Biochemist: The target is the Escherichia coli mRNA interferase toxin YafO: MRVFKTKLIRLQLTAEELDALTADFISYKRDGVLPDIFGRDALYDDSFTWPLIKFERVAHIHLANENNPFPPQLRQFSRTNDEAHLVYCQGAFDEQAWLLIAILKPEPHKLARDNNQMHKIGKMAEAFRMRF

The starting nanobody, numbered sequentially along its chain, is: DVQLVESGGGLVQPGGSLRLSCAASGFTISPYRMGWFRQAPGKEREFIGAINGDGGSPFYAVSVKGRFTISRDNSKNTLYLQMNSLRPEDTAVYYCAAVYYSRVNSNSPSDYWGQGTLVTVSS

The predicted pose of the binder on its target:
Amino acid sequence: MRVFKTKLIRLQLTAEELDALTADFISYKRDGVLPDIFGRDALYDDSFTWPLIKFERVAHIHLANENNPFPPQLRQFSRTNDEAHLVYCQGAFDEQAWLLIAILKPEPHKLARDNNQMHKIGKMAEAFRMRF
Amino acid sequence: DVQLVESGGGLVQPGGSLRLSCAASGFTISPYRMGWFRQAPGKEREFIGAINGDGGSPFYAVSVKGRFTISRDNSKNTLYLQMNSLRPEDTAVYYCAAVYYSRVNSNSPSDYWGQGTLVTVSS
């Protein structure tokens, strides 16, 4: 299993933060272990989702923070406790390849409706999924 | 019975050209992203290039850009690879693949891989 990172997410996180996020992501996708900071995991698929994001099967994971942790019984439904989303995609030709694209914060739902930003994210996913 | 079948491989001299075909049967390629890959003996599979369902701008690996051209004819259910200025390092088994990407919320239908066609570039 290989986890790639965009230049964008490398600019948003320290190397230590990105390494920790990557380890949690690997534990989640390979082993099925839900890390404490991971909440809902879903494709962007509503009627307002930018077409390229849908087309390239871009997904997001809701992230907890220290001020707003997920209650254990609501972790899979904890949309109201998240102030950040991890945006990612899986390879098209290689199911063991993954790309971490960006962190959307502090208003991830509002940012996911910014068509200019989401087009750029979609182009990163497209470039990755054309190769992987 | 779903198949991708590559053809057009063979022996060619350095500097020569070959055109590979990948014919699909049992499914329609139009909603699929199609790709070409190759594998030389003892090496890992190498990505060559890919093309979206609408036939838009194909993407190429740096090693083949400018020499290889990918195209598709959805009416013939066929993917093509035109290989020009061939070199000994292009010697490999060439594979085509189809991956479904055209709709949100559908679990991907099965991805498909061909069995490969051998290209040998040698004097």

Structural biologist: All structures and binding effects here are computed predictions, not measurements.

Biochemist: Does Asp111→Ala, in the binder's CDR3, impair binding?

Structural biologist: No, it greatly improves predicted binding. Asp111 sits near the target's Glu95, bringing two negative charges together. Alanine makes no stable contact in this candidate, so the gain probably comes from relieving that repulsion. This becomes the parent sequence, on which the next mutations are made.

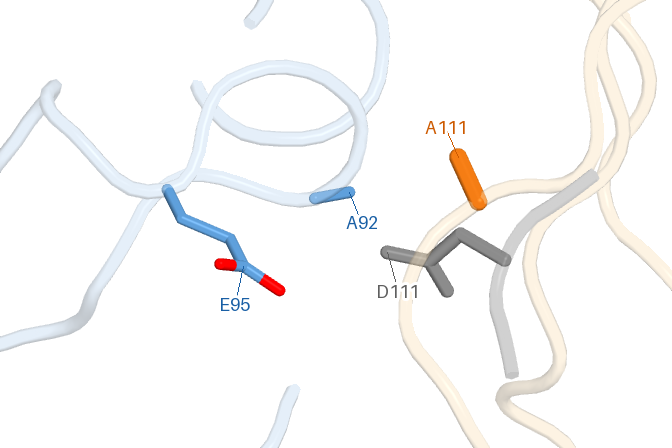
Asp111→Ala with target Ala92 and Glu95, showing the old side chain in gray, the new in orange and target residues in blue. These views use one predicted model apiece and draw its polar contacts as dashes; some don't hold up in repeat predictions, and the text doesn't count them.

Biochemist: Briefly, how does Ser102→Pro in CDR3 change binding?

Structural biologist: It erodes predicted binding. Serine only grazes the target's Phe55, whereas proline packs against it. Contacts also appear elsewhere, but binder Ala50 loses its packing on target Phe93. Proline's rigid backbone may shift how the binder sits. The parent sequence stays.

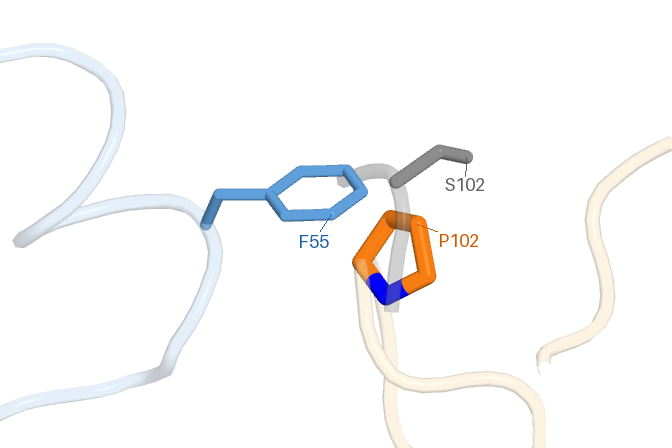
Ser102→Pro with target Phe55.

Biochemist: If built, would Tyr101→Trp in CDR3 beat the parent sequence?

Structural biologist: Probably not; they are predicted to be even. Either aromatic ring rests on the target's Phe55. Binder Arg103 also gains contact with Phe55 but approaches the positive target Lys54, so the effects may cancel. Tyrosine stays.

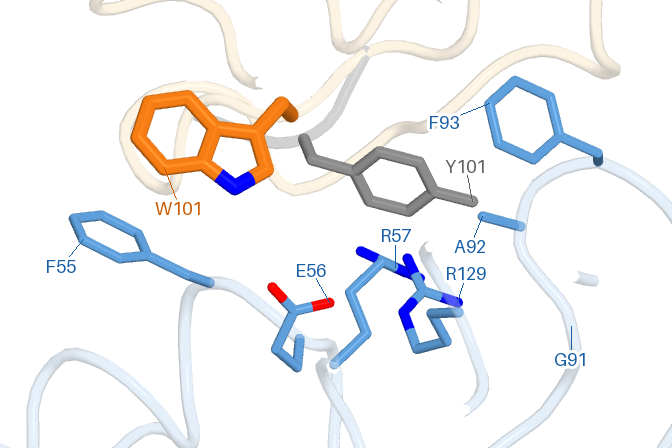
Tyr101→Trp with target residues including Phe55, Glu56 and Arg57.

Biochemist: Stronger or weaker for Val99→Leu in CDR3?

Structural biologist: Much weaker, by prediction. Valine packs against Ala92 and Phe93 in a target loop, and with leucine the binder cannot be placed reliably. Both are hydrophobic, which suggests that the longer side chain does not fit. The mutation is dropped.

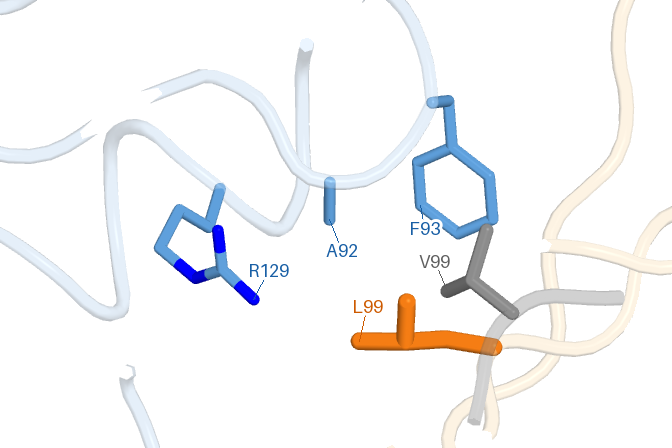
Val99→Leu with target Ala92, Phe93 and Arg129.

Biochemist: Does Ser102→Leu impair binding?

Structural biologist: Yes, predicted binding is severely impaired. Serine's light touch on target Phe55 gives way to an uncertain binding arrangement, so contacts cannot explain the loss. Taken with proline, it hints that this spot prefers a small polar residue. Serine remains.

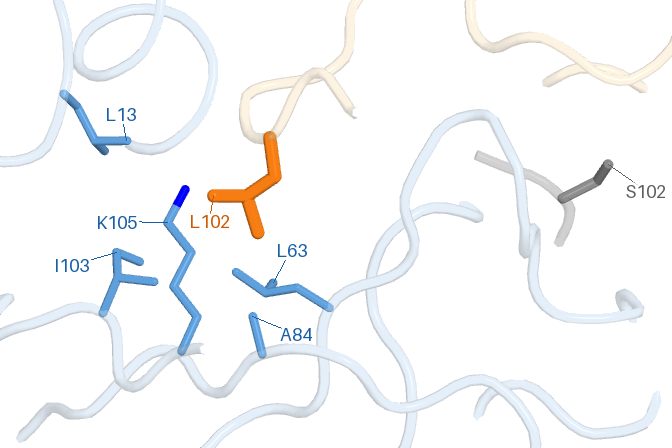
Ser102→Leu, with the old binder laid onto the new pose, and target residues including Leu13, Leu63 and Ile103.

Biochemist: What does Val99→Arg do to binding?

Structural biologist: It sharply erodes modelled binding. No convincing complex emerges. Arginine puts a long, charged side chain where valine meets the nonpolar target residues Ala92 and Phe93, a likely mismatch in both size and chemistry. The parent sequence is unchanged.

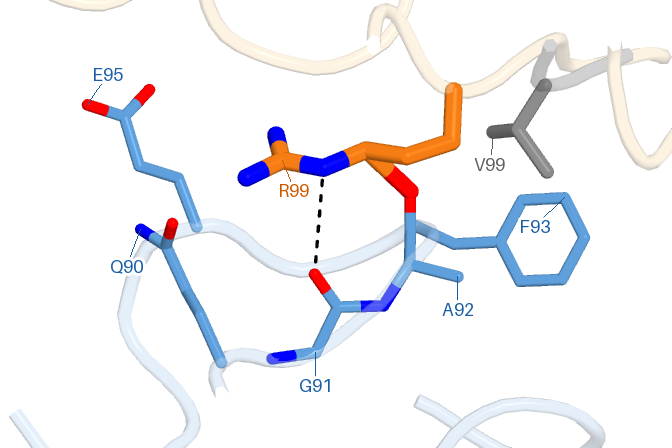
Val99→Arg with target residues including Ala92, Phe93 and Glu95.

Biochemist: Would a candidate with Pro58→Ile in CDR2 outdo the parent sequence?

Structural biologist: Most likely, yes; predicted binding improves. Proline has no lasting contact with the target, and isoleucine just brushes its Met130. The binder's neighboring residues gain more: Ser57 hydrogen-bonds to Glu126 and Phe59 packs against Ala127, both on the target helix carrying Met130. Replacing proline may let this stretch settle against the helix. Ile58 joins Ala111 in the parent sequence.

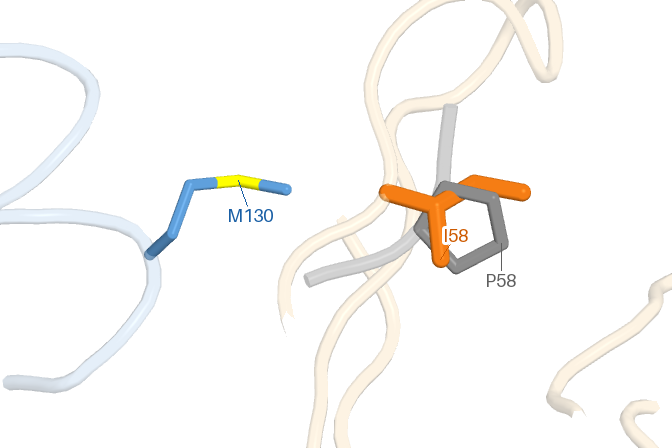
Pro58→Ile with target Met130.

Biochemist: Which word fits Ser110→Thr in CDR3, stronger or weaker?

Structural biologist: Neither; predicted binding is about equal. Threonine keeps serine's hydrogen bond to target Glu95 and adds packing against it. New backbone hydrogen bonds elsewhere bring no evident benefit either, so serine is kept.

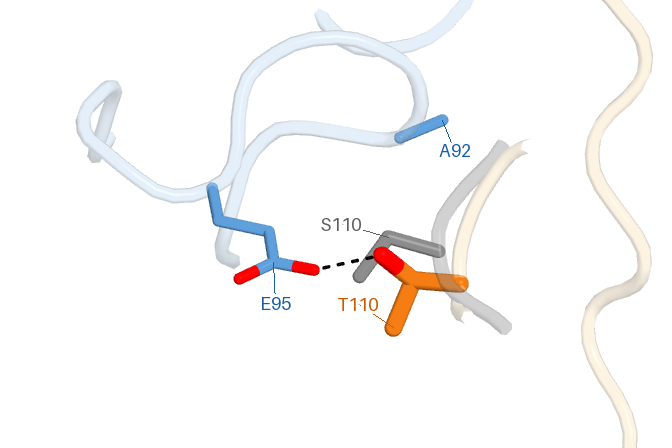
Ser110→Thr with target Ala92 and Glu95.

Biochemist: Does Ile58→Leu hurt binding?

Structural biologist: Yes, it is expected to weaken binding. Both isomers only skim target Met130, and binder Phe59 and Arg103 actually gain packing, so the contacts do not account for the decline. Isoleucine's branching next to the backbone may suit the local conformation better. It stays.

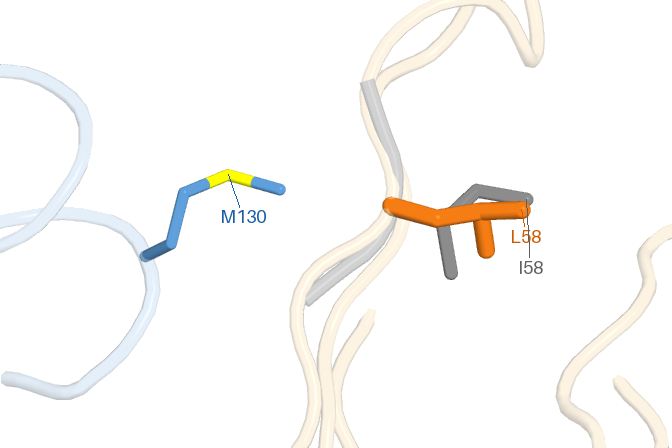
Ile58→Leu with target Met130.

Biochemist: How does Ala50→Ser in CDR2 affect binding?

Structural biologist: It leaves predicted binding about as is. Serine is small enough to preserve alanine's packing on target Phe93 and Met130, and it adds a hydrogen bond to the Met130 backbone. Binder Tyr101 gains hydrogen bonds too, but the one from binder Ser57 to target Glu126 disappears, perhaps offsetting the gains. Alanine is retained.

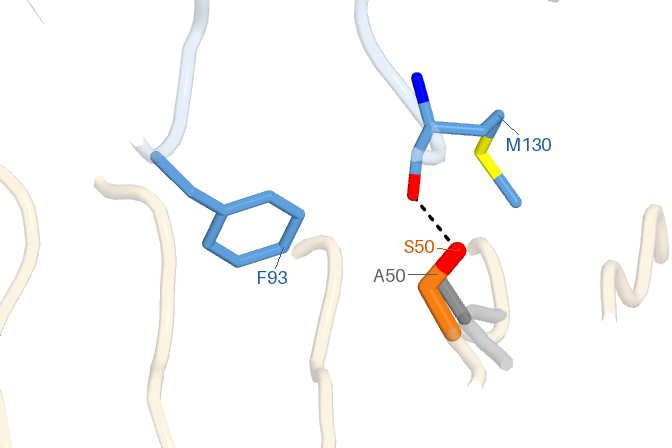
Ala50→Ser with target Phe93 and Met130.

Biochemist: Suppose Ala50→His were built. Would it beat the parent sequence?

Structural biologist: Probably not; it is predicted to fall far short. The candidate has no dependable bound structure. Alanine tucks against target Phe93 and Met130, and a space that accepts serine plausibly cannot hold a histidine ring. The mutation is not kept.

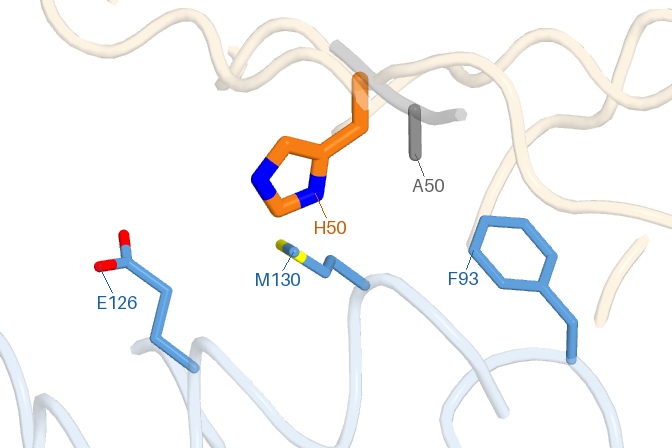
Ala50→His with target Phe93, Glu126 and Met130.

Biochemist: Is binding stronger or weaker with Ser110→Tyr?

Structural biologist: Weaker, in the predictions. The hydrogen bond to target Glu95 goes, and tyrosine finds no stable partner. Its hydroxyl probably lies too far from the backbone to stand in for that of serine or threonine. New contacts from binder Tyr101 and Val104 apparently do not compensate, and serine stays.

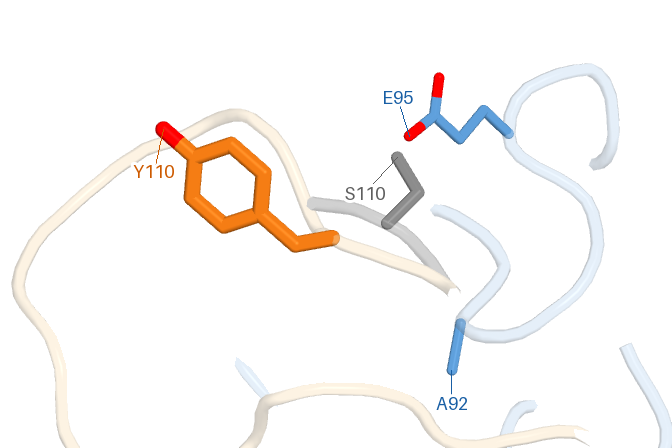
Ser110→Tyr with target Ala92 and Glu95.

Biochemist: Does Arg33→Ile in CDR1 impair binding?

Structural biologist: Yes, computed binding falls steeply. Arginine forms a salt bridge with the target's Glu56, lies against its Phe93 and Met130, and hydrogen-bonds to its Arg129 backbone. With isoleucine, no trustworthy complex is predicted. Those polar interactions seem to outweigh any cost of arginine lying near the positive Arg129. Arg33 remains.

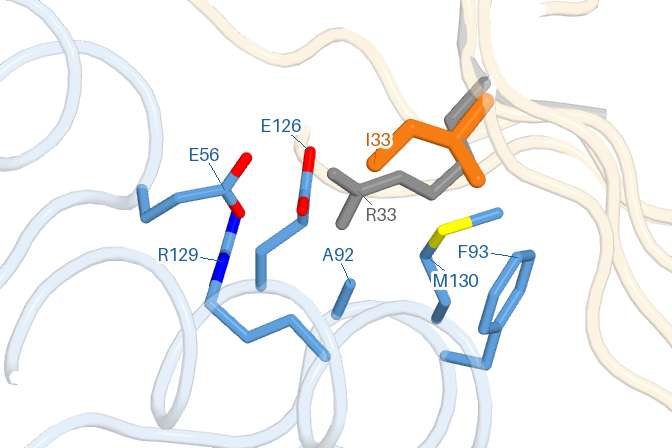
Arg33→Ile with target residues including Glu56, Phe93, Arg129 and Met130.

Biochemist: How does Val99→Thr change binding?

Structural biologist: It boosts predicted binding slightly. Threonine has nearly valine's shape and keeps the packing on target Ala92 and Phe93, while adding a hydrogen bond to the Ala92 backbone. Binder Ser57 loses its bond to target Glu126, which may limit the gain. Thr99 enters the parent sequence.

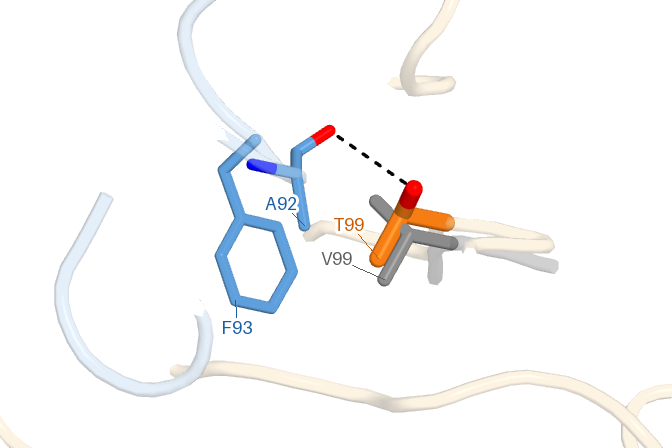
Val99→Thr with target Ala92 and Phe93.

Biochemist: With Thr99 in place, would Ser110→Thr beat the parent sequence?

Structural biologist: Probably not; the predictions put them level. Serine now simply rests against target Glu95. Threonine adds hydrogen bonds to that residue and packing on target Ala92, but binder Arg103 ends up near the positive target Arg57, a possible counterweight. Serine is kept.

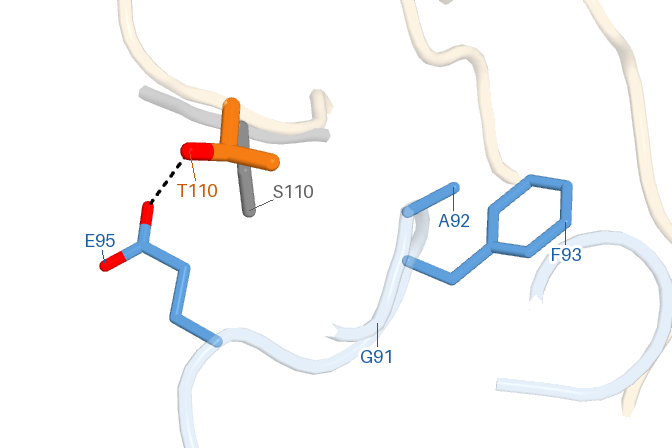
Ser110→Thr with target Gly91, Ala92, Phe93 and Glu95.

Biochemist: Stronger or weaker for Arg33→Tyr?

Structural biologist: Predicted binding is far weaker. As with isoleucine, the binder's placement becomes uncertain. An aromatic ring could in principle pack on target Phe93 and Met130, but it cannot replace the salt bridge to target Glu56, suggesting that arginine's charge and reach matter. Arginine stays.

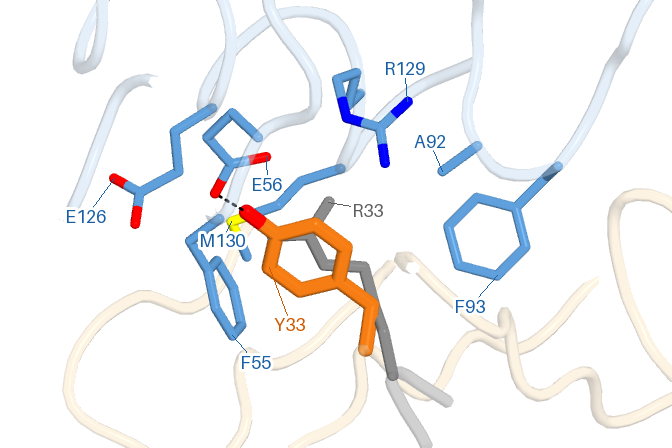
Arg33→Tyr with target residues including Glu56, Phe93, Arg129 and Met130.

Biochemist: Which candidate ranks best overall?

Structural biologist: The one combining Pro58→Ile, Val99→Thr and Asp111→Ala. It has a confidently modelled interface and is predicted to bind far better than the starting nanobody: DVQLVESGGGLVQPGGSLRLSCAASGFTISPYRMGWFRQAPGKEREFIGAINGDGGSIFYAVSVKGRFTISRDNSKNTLYLQMNSLRPEDTAVYYCAATYYSRVNSNSPSAYWGQGTLVTVSS

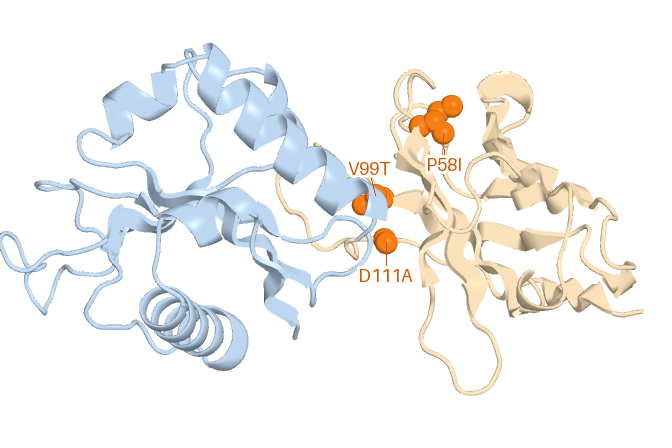
The whole final complex, with the target pale blue, the binder pale orange and side chains that differ from the start as orange spheres.

Biochemist: What does this target want from a binder?

Structural biologist: The predictions favor close packing around the target's Phe93 and Met130. Binder Phe37, Ala97, Thr99 and, in the final complex, Ala111 meet Phe93. Binder Phe47, Asn52 and Phe59 meet Met130, while Arg33 and Ala50 touch both. The roles of Phe37, Phe47, Asn52, Phe59 and Ala97 rest on modelled contacts alone, since no candidate varies them.

On the binder, the predictions favor arginine at 33 to pair with target Glu56, a small residue at 50, and a compact branched one at 99, where threonine has a slight edge. Tyrosine or tryptophan at 101 can cover target Phe55, and serine or threonine at 110 can meet target Glu95. Isoleucine is preferred at 58, and neutral alanine at 111.

They disfavor a negative charge at 111 beside target Glu95, larger side chains at 50, 99 or 110, proline or leucine at 58 or 102, and the loss of Arg33. Extra contacts alone do not ensure better predicted binding; the largest gain here appears to come from removing a repulsion.